# Designing a minibinder for an Actinoplanes ABC transporter protein

The target is a putative ABC transporter ATP-binding protein from Actinoplanes.

Target sequence: MPVLTATAAGVRHHRRWLFHDLDVTVSPGDKVAIIGPPGSGRTTVLLALTRRFRLSAGQVQLDGAAALGHVPGVSEPENVLTAAELVRERSLLEGRPPRQQVDWHGLDPALRGFELSPYQRQVLGLIQAQVAQPQLIALDAIDEGLNAAEREQLQALIDEIAATGVAVLMTARDIDETRVATVIRLGGDQ

Starting binder sequence: MTKEELEEKIEELLRENPEFKDYKVIPIGSYYVLVRPGYEPITFSSRRNLYKFLKFLKILFKP

Here is the predicted structure of the unmutated complex.
Amino acid sequence: MPVLTATAAGVRHHRRWLFHDLDVTVSPGDKVAIIGPPGSGRTTVLLALTRRFRLSAGQVQLDGAAALGHVPGVSEPENVLTAAELVRERSLLEGRPPRQQVDWHGLDPALRGFELSPYQRQVLGLIQAQVAQPQLIALDAIDEGLNAAEREQLQALIDEIAATGVAVLMTARDIDETRVATVIRLGGDQ
Amino acid sequence: MTKEELEEKIEELLRENPEFKDYKVIPIGSYYVLVRPGYEPITFSSRRNLYKFLKFLKILFKP
């Protein structure tokens, strides 16, 4: 059973479509990338596909929970809270008891939001998203501010999560397309 | 813009725009949760991010 089905989906901004006639089916454990240049609407598509942004056309169906990880400008760490406090607050938001055991993937849980590197923000976002035990996790701008080694480390973690059956929707300017099942391209008509 | 001014701007946007009439903003801990009929909730880390998002939606709702 698919976890996300988009049928003829589209979002219009003024007189221009950010995307339209989008048909996509996301199965458990699939990795899906939304790629395009800055300003092409990547975050908007990610929010629309997780039913957090209105569609101008078509529909999106989710089978189960879709959780946001790191989404700059929407879901990102509060500067003064530690990573541990941020995960605890996510548990409260999701109505779940705080977990006694958290896999931090090398992240120091005492670091505060302002101390986190872009890579560490992505890792924290994945940890926070998993609190809801979702069928799908959405990550925004997974390439931004990361060097080549960090991009590979993050992709490896995404691959591990996907291998457990959780679908992962991600945005970037570019990605190794051999690591994903589907690529949604924005702003390619230049 | 001060915190008070930003909160006033958010309240003004919600009150004065009919397309937002069923929207609710719920503060939870350090977060602001935007709840809208037919959509999943969005959790914002700051008043400024919430305000920017509402302004963006207002532009998109224009015919």
């Amino acid at each position: 059973m698919p976890v996300l089905t988009a049928t003829a989906a589209g979002v219009r901004h003024h007189r221009r479509w950010l995307f339209h006639d989008l048909d996509v089916t996301v199965s458990p454990g699939d990795k899906v990338a939304i790629i395009g240049p800055p300003g092409s609407g990547r975050t908007t598509v990610l929010l629309a596909l997780t039913r957090r942004f209105r569609l101008s056309a078509g529909q999106v169906q989710l089978d189960g929970a879709a959780a946001l990880g790191h989404v700059p400008g929407v879901s990102e760490p509060e500067n003064v809270l530690t990573a541990a406090e941020l995960v605890r607050e996510r548990s409260l938001l999701e109505g779940r008891p705080p977990r006694q055991q958290v896999d931090w993937h090398g992240l120091d849980p005492a670091l505060r939001g302002f101390e986190l590197s872009p890579y560490q923000r992505q890792v924290l976002g994945l940890i926070q998203a998993q609190v809801a035990q979702p069928q799908l996790i959405a990550l925004d701008a997974i390439d931004e501010g990361l060097n080549a080694a960090e991009r590979e480390q993050l992709q490896a973690l995404i691959d591990e999560i996907a291998a457990t059956g959780v679908a992962v929707l991600m945005t970037a300017r570019d990605i190794d397309e051999t690591r994903v099942a589907t690529v949604i391209r924005l702003g390619g008509d230049q | 813009m001060t915190k008070e001014e930003l909160e006033e701007k958010i309240e003004e946007l919600l009150r004065e725009n009919p397309e937002f009439k069923d929207y609710k903003v719920i503060p939870i801990g350090s977060y602001y949760v935007l709840v809208r009929p037919g959509y999943e909730p969005i959790t914002f880390s700051s008043r400024r991010n919430l305000y920017k998002f509402l302004k963006f939606l207002k532009i998109l709702f224009k015919p």

All structures and binding outcomes here are computed predictions, not measurements.

## The loop at position 40 and the third strand

Binder E40 sits in a loop, shares a backbone hydrogen bond with target R51 and packs against R51 and R52. What happens when E40D shortens it but keeps the charge? The variant is inferior by the score, so the starting design remains the incumbent, the best so far. No reliable pose emerges, which leaves the cause open.

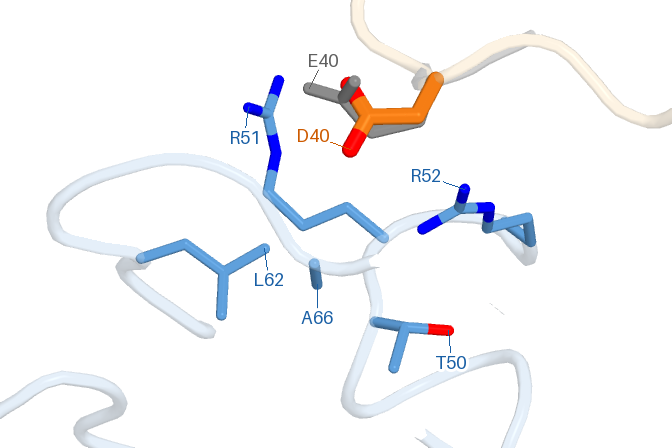
The E40D site near target R51 and R52, with the old side chain in gray, the new one in orange and target residues in blue. These views use one predicted model apiece and draw its polar contacts as dashes; a bond that most other predictions lack is treated as absent in the text.

How does E40T fare, placing a neutral, branched side chain where the glutamate meets target R51 and R52? The predicted effect is negative, and E40 stays. The pose is again uncertain. Lost charge cannot explain both results, since aspartate keeps it.

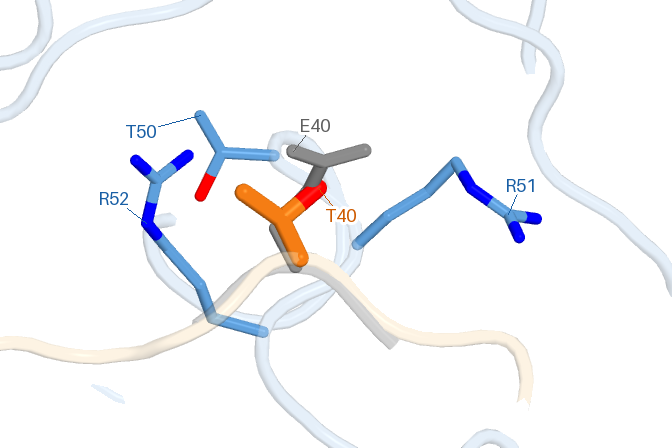
E40T beside target T50, R51 and R52.

Binder F44, on the third strand, packs against target V74. What does adding a hydroxyl with F44Y do? It is inferior by the score and is dropped. There is no dependable pose to inspect, but a polar group may be costly in these nonpolar surroundings.

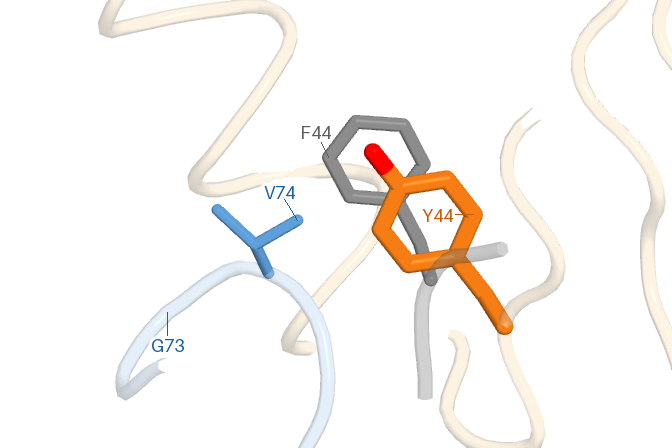
F44Y beside target G73 and V74.

## The second helix

Binder L60 packs against target H13 and F53, and its backbone hydrogen-bonds to R54. How does the aromatic substitution L60F compare? The predicted effect is positive, and this design becomes the incumbent. F60 keeps those contacts and also reaches target V11, R12 and L18, while binder I59 now touches H13. The broader ring probably covers surface that leucine left exposed.

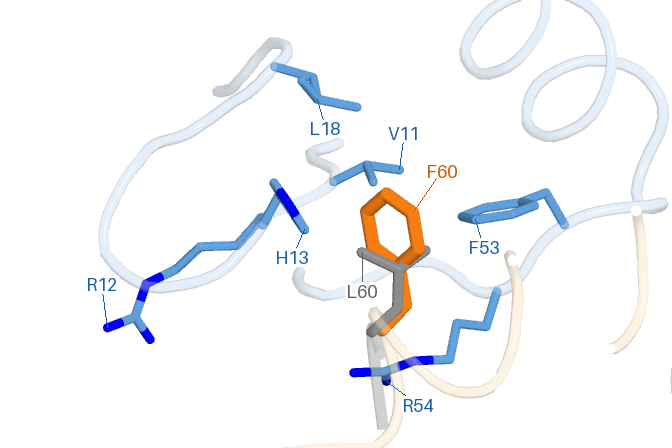
L60F among target V11, R12, H13, L18, F53 and R54.

The binder has its own F53, which packs against the target's F53. What follows when F53I exchanges that binder ring for a branched aliphatic group? The variant is far inferior by the score and is discarded. It cannot be placed on the target with confidence. Hydrophobicity alone seems insufficient here, and the ring's size or flatness may matter.

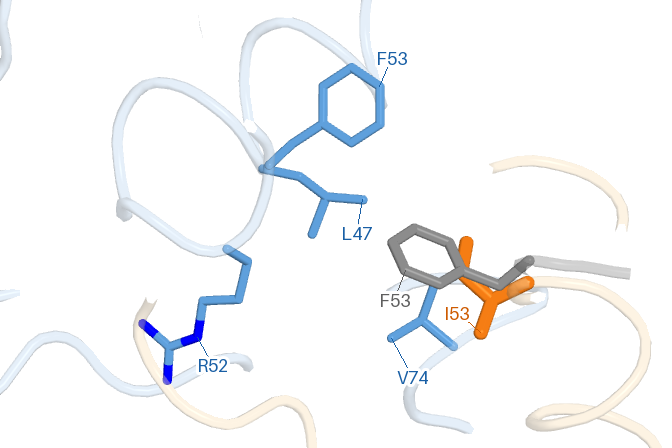
Binder F53I near target L47, R52, F53 and V74.

Earlier in the helix, binder N49 touches target G73 and hydrogen-bonds to E76. What comes of the smaller N49S? The predicted effect is neutral, and the incumbent stands. Serine only grazes target G73, V74 and E76, suggesting that the asparagine's hydrogen bond contributes little.

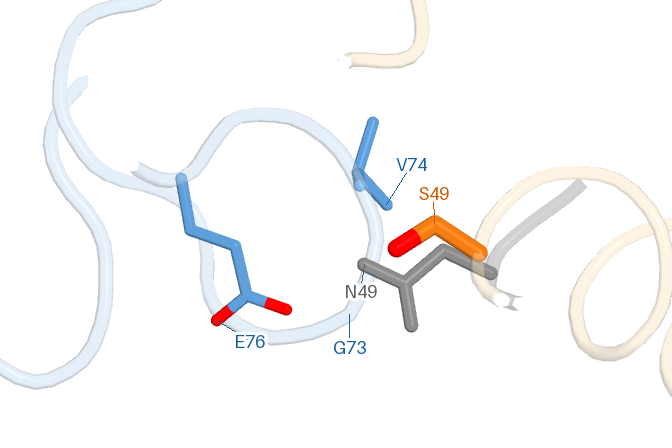
N49S beside target G73, V74 and E76.

## Around the sheet and the neighboring helix

In a binder loop, R36 hydrogen-bonds to the backbone of target R52. Does the nonpolar R36L change the picture? The two designs are about level by the score, so R36 stays. Leucine merely brushes target R54. Binder Y39 gains packing on target R51, and binder F53 on target L47, while binder S30, Y31 and S45 lose hydrogen bonds to the target. These shifts may cancel out.

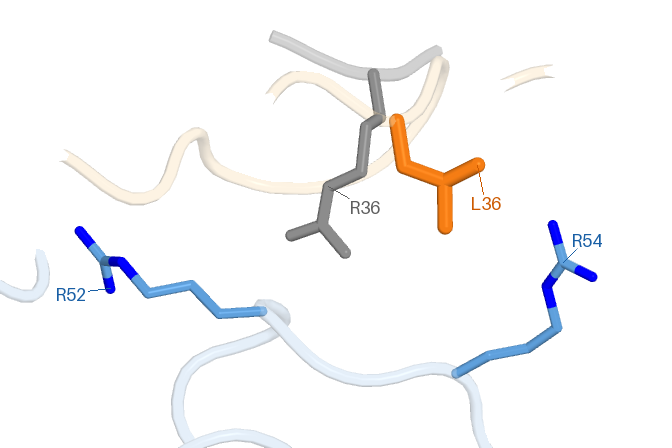
R36L near target R52 and R54.

Binder Y31, on the second strand, packs against target E89 and hydrogen-bonds to Q128, while binder N49 still meets target G73 and E76. What happens when Y31F/N49I makes both nonpolar? The pair is superior by the score, and both substitutions carry forward.

F31 packs against target E89, R90 and L93, and I49 against G73, V74 and E76. Binder F53 shifts from target F53 to V74. Binder S45 trades its backbone bond with target V74 for a hydrogen bond to the backbone of E78. Wider nonpolar packing plausibly outweighs the lost side-chain hydrogen bonds, although this round cannot credit either substitution alone.

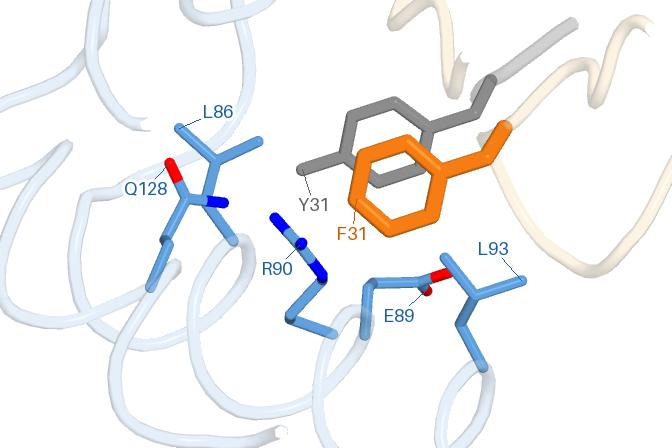
Y31F, from the Y31F/N49I pair, near target L86, E89, R90, L93 and Q128.

On the second helix, binder F56 rests against target F53. How does the larger ring system of F56W fare? Its predicted effect is positive, giving a new incumbent. W56 retains target F53 and adds L47, and the backbone of binder P63 gains a hydrogen bond to target H14. The indole likely spans a hydrophobic patch that phenylalanine only partly covered.

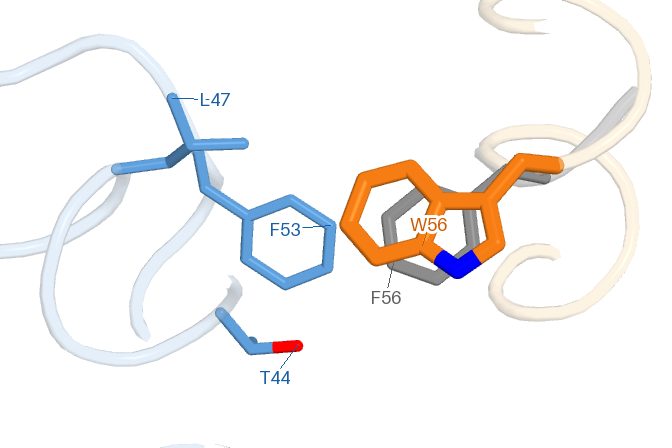
F56W beside target T44, L47 and F53.

What if F44Q replaces the binder ring that packs on target V74 with a flexible amide? The predicted effect is strongly negative, and F44 is retained. No trustworthy pose results. Together with F44Y, this suggests that the position tolerates polar groups poorly, whether because of the interface or the binder's own fold.

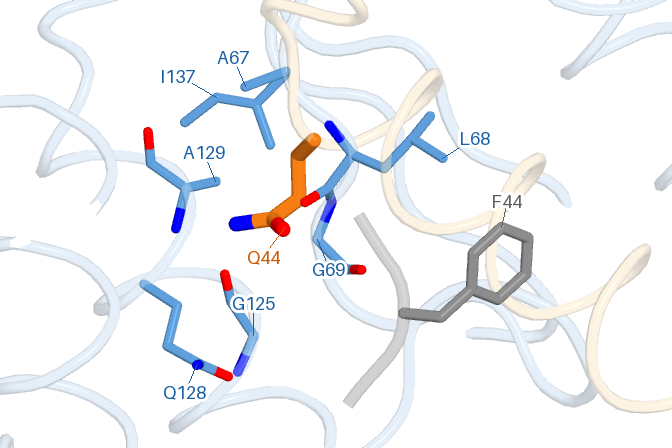
The F44Q variant laid onto the incumbent's pose, with target A67, L68, G69, G125, Q128, A129 and I137 drawn.

## The third strand and its flanking loops

Binder G38 hydrogen-bonds to target R51 through its backbone. What does G38D do by introducing an acid beside that arginine? The score is essentially unchanged, and glycine stays. D38 makes the same backbone bond without forming a salt bridge, so the added charge apparently goes unused.

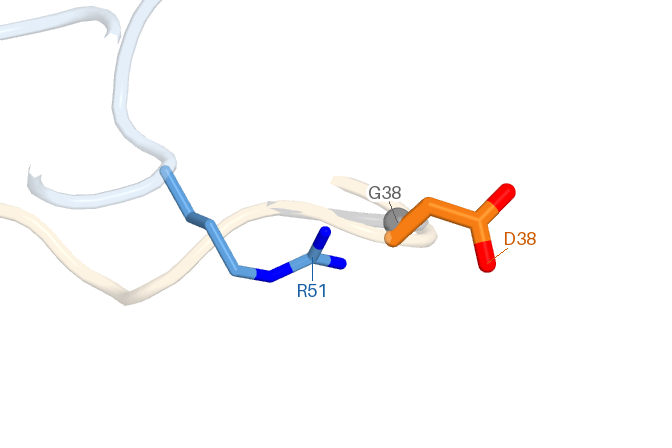
G38D beside target R51.

Binder T43 packs against target L93 from the third strand. How does T43I compare, keeping the branching but removing the hydroxyl? It is superior by the score and joins the incumbent. I43 contacts target R90 as well as L93, and binder F31 now reaches target L86. Isoleucine probably suits the nonpolar surface formed by L93 and the carbon chain of R90.

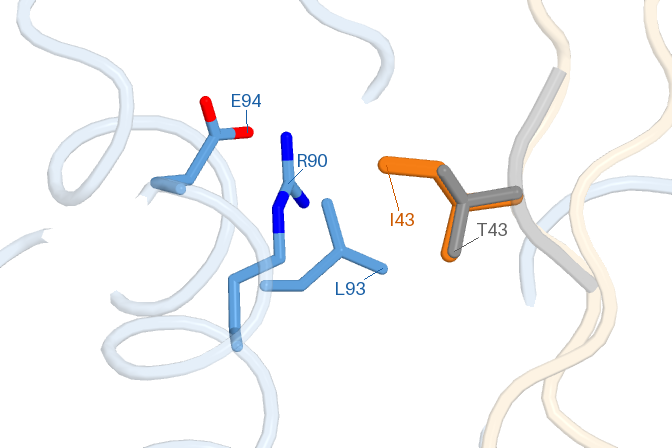
T43I near target R90, L93 and E94.

In this incumbent, binder E40 keeps its backbone bond to target R51 and packs against R51, R52 and L62. What does E40D do in this setting? The predicted effect is negligible, so E40 remains. D40 preserves the backbone bond and the packing on both arginines, loses L62 and forms a salt bridge with R51, perhaps an even trade. The contrast with the first round shows that a substitution's effect can depend on the rest of the design.

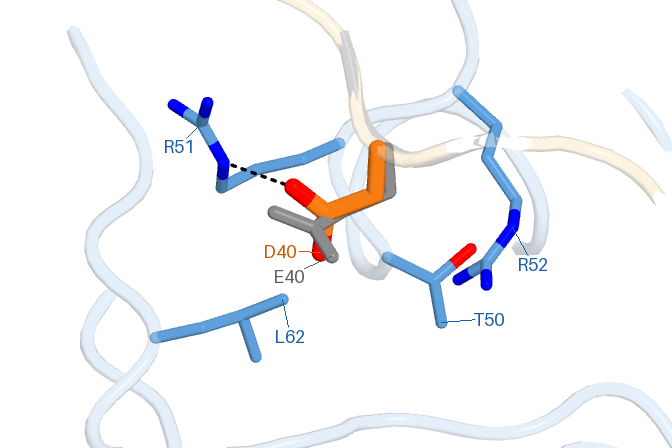
E40D near target T50, R51, R52 and L62.

Binder S45, in the loop after the strand, hydrogen-bonds to the backbone of target E76 and E78 and packs against P77 and E78. What results from the bulkier, nonpolar S45L? The variant is inferior by the score and is set aside. Leucine packs against target E76, P77 and L86 but makes neither hydrogen bond. Binder I49 gains contact with target G73, while binder S30 loses packing on target E89. The new packing probably fails to compensate for leaving the target's backbone groups without their partner.

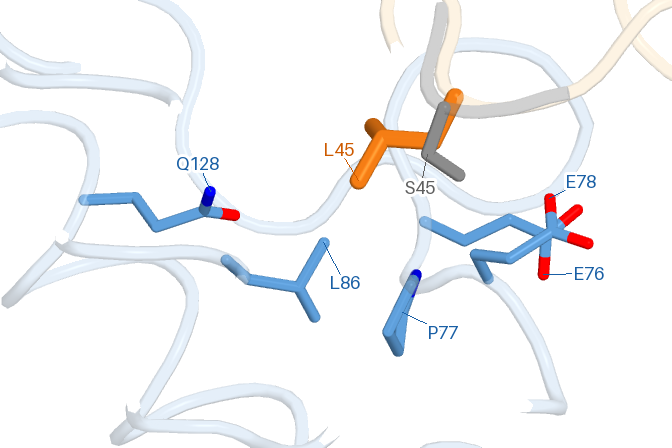
S45L among target E76, P77, E78, L86 and Q128.

Binder Y39 lies against target R52, F53 and R54. How does Y39Q fare with an amide in place of the ring? It roughly ties by the score, and tyrosine stays. Q39 only skims target R51 through R54, while binder F60 gains packing on target L18 and binder F61 on target R54. The ring may be dispensable, or those helix contacts may offset its loss.

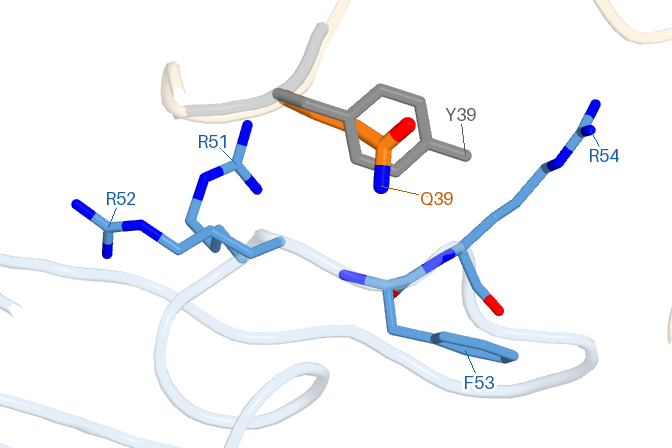
Y39Q near target R51, R52, F53 and R54.

## The whole interface

The best design combines Y31F/T43I/N49I/F56W/L60F. It is far superior to the start by the score, and its interface is predicted with confidence.

Final binder sequence: MTKEELEEKIEELLRENPEFKDYKVIPIGSFYVLVRPGYEPIIFSSRRILYKFLKWLKIFFKP

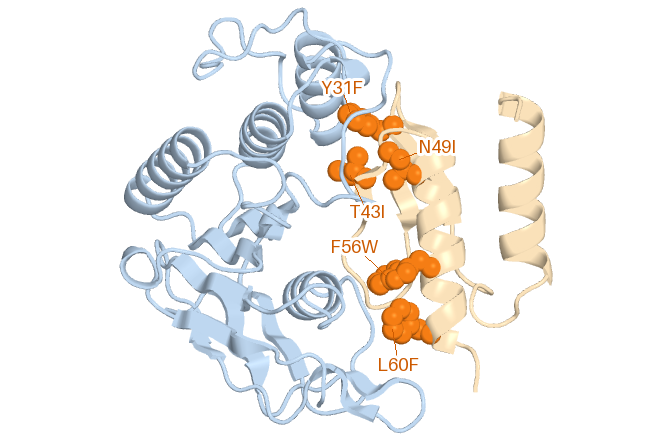
The final complex, with the target in pale blue, the binder in pale orange and side chains that differ from the start as orange spheres.

The predictions favor large aromatics on the binder's second helix: W56 against target L47 and F53, and F60 against target H13 and F53. They also favor keeping phenylalanine at binder positions 44 and 53, both against target V74. Along the target helix bearing L86, E89, R90 and L93, the preferred cover is nonpolar, supplied by binder I43 and F31. The support for F31, and for I49 near target V74 and E76, applies only to the two together.

The modelled polar contacts largely involve backbone atoms. Binder positions 38, 40 and 41 use theirs to bond with target R51 and R52, and the small, polar S45 bonds to the backbone of target E76 and E78. Glutamate is the safer choice at binder position 40, while the substitutions tried at 36, 38 and 39 make little predicted difference. The predictions argue against polar groups at binder position 44, isoleucine in place of the ring at 53, threonine at 40 and a bulky hydrophobe such as leucine at 45.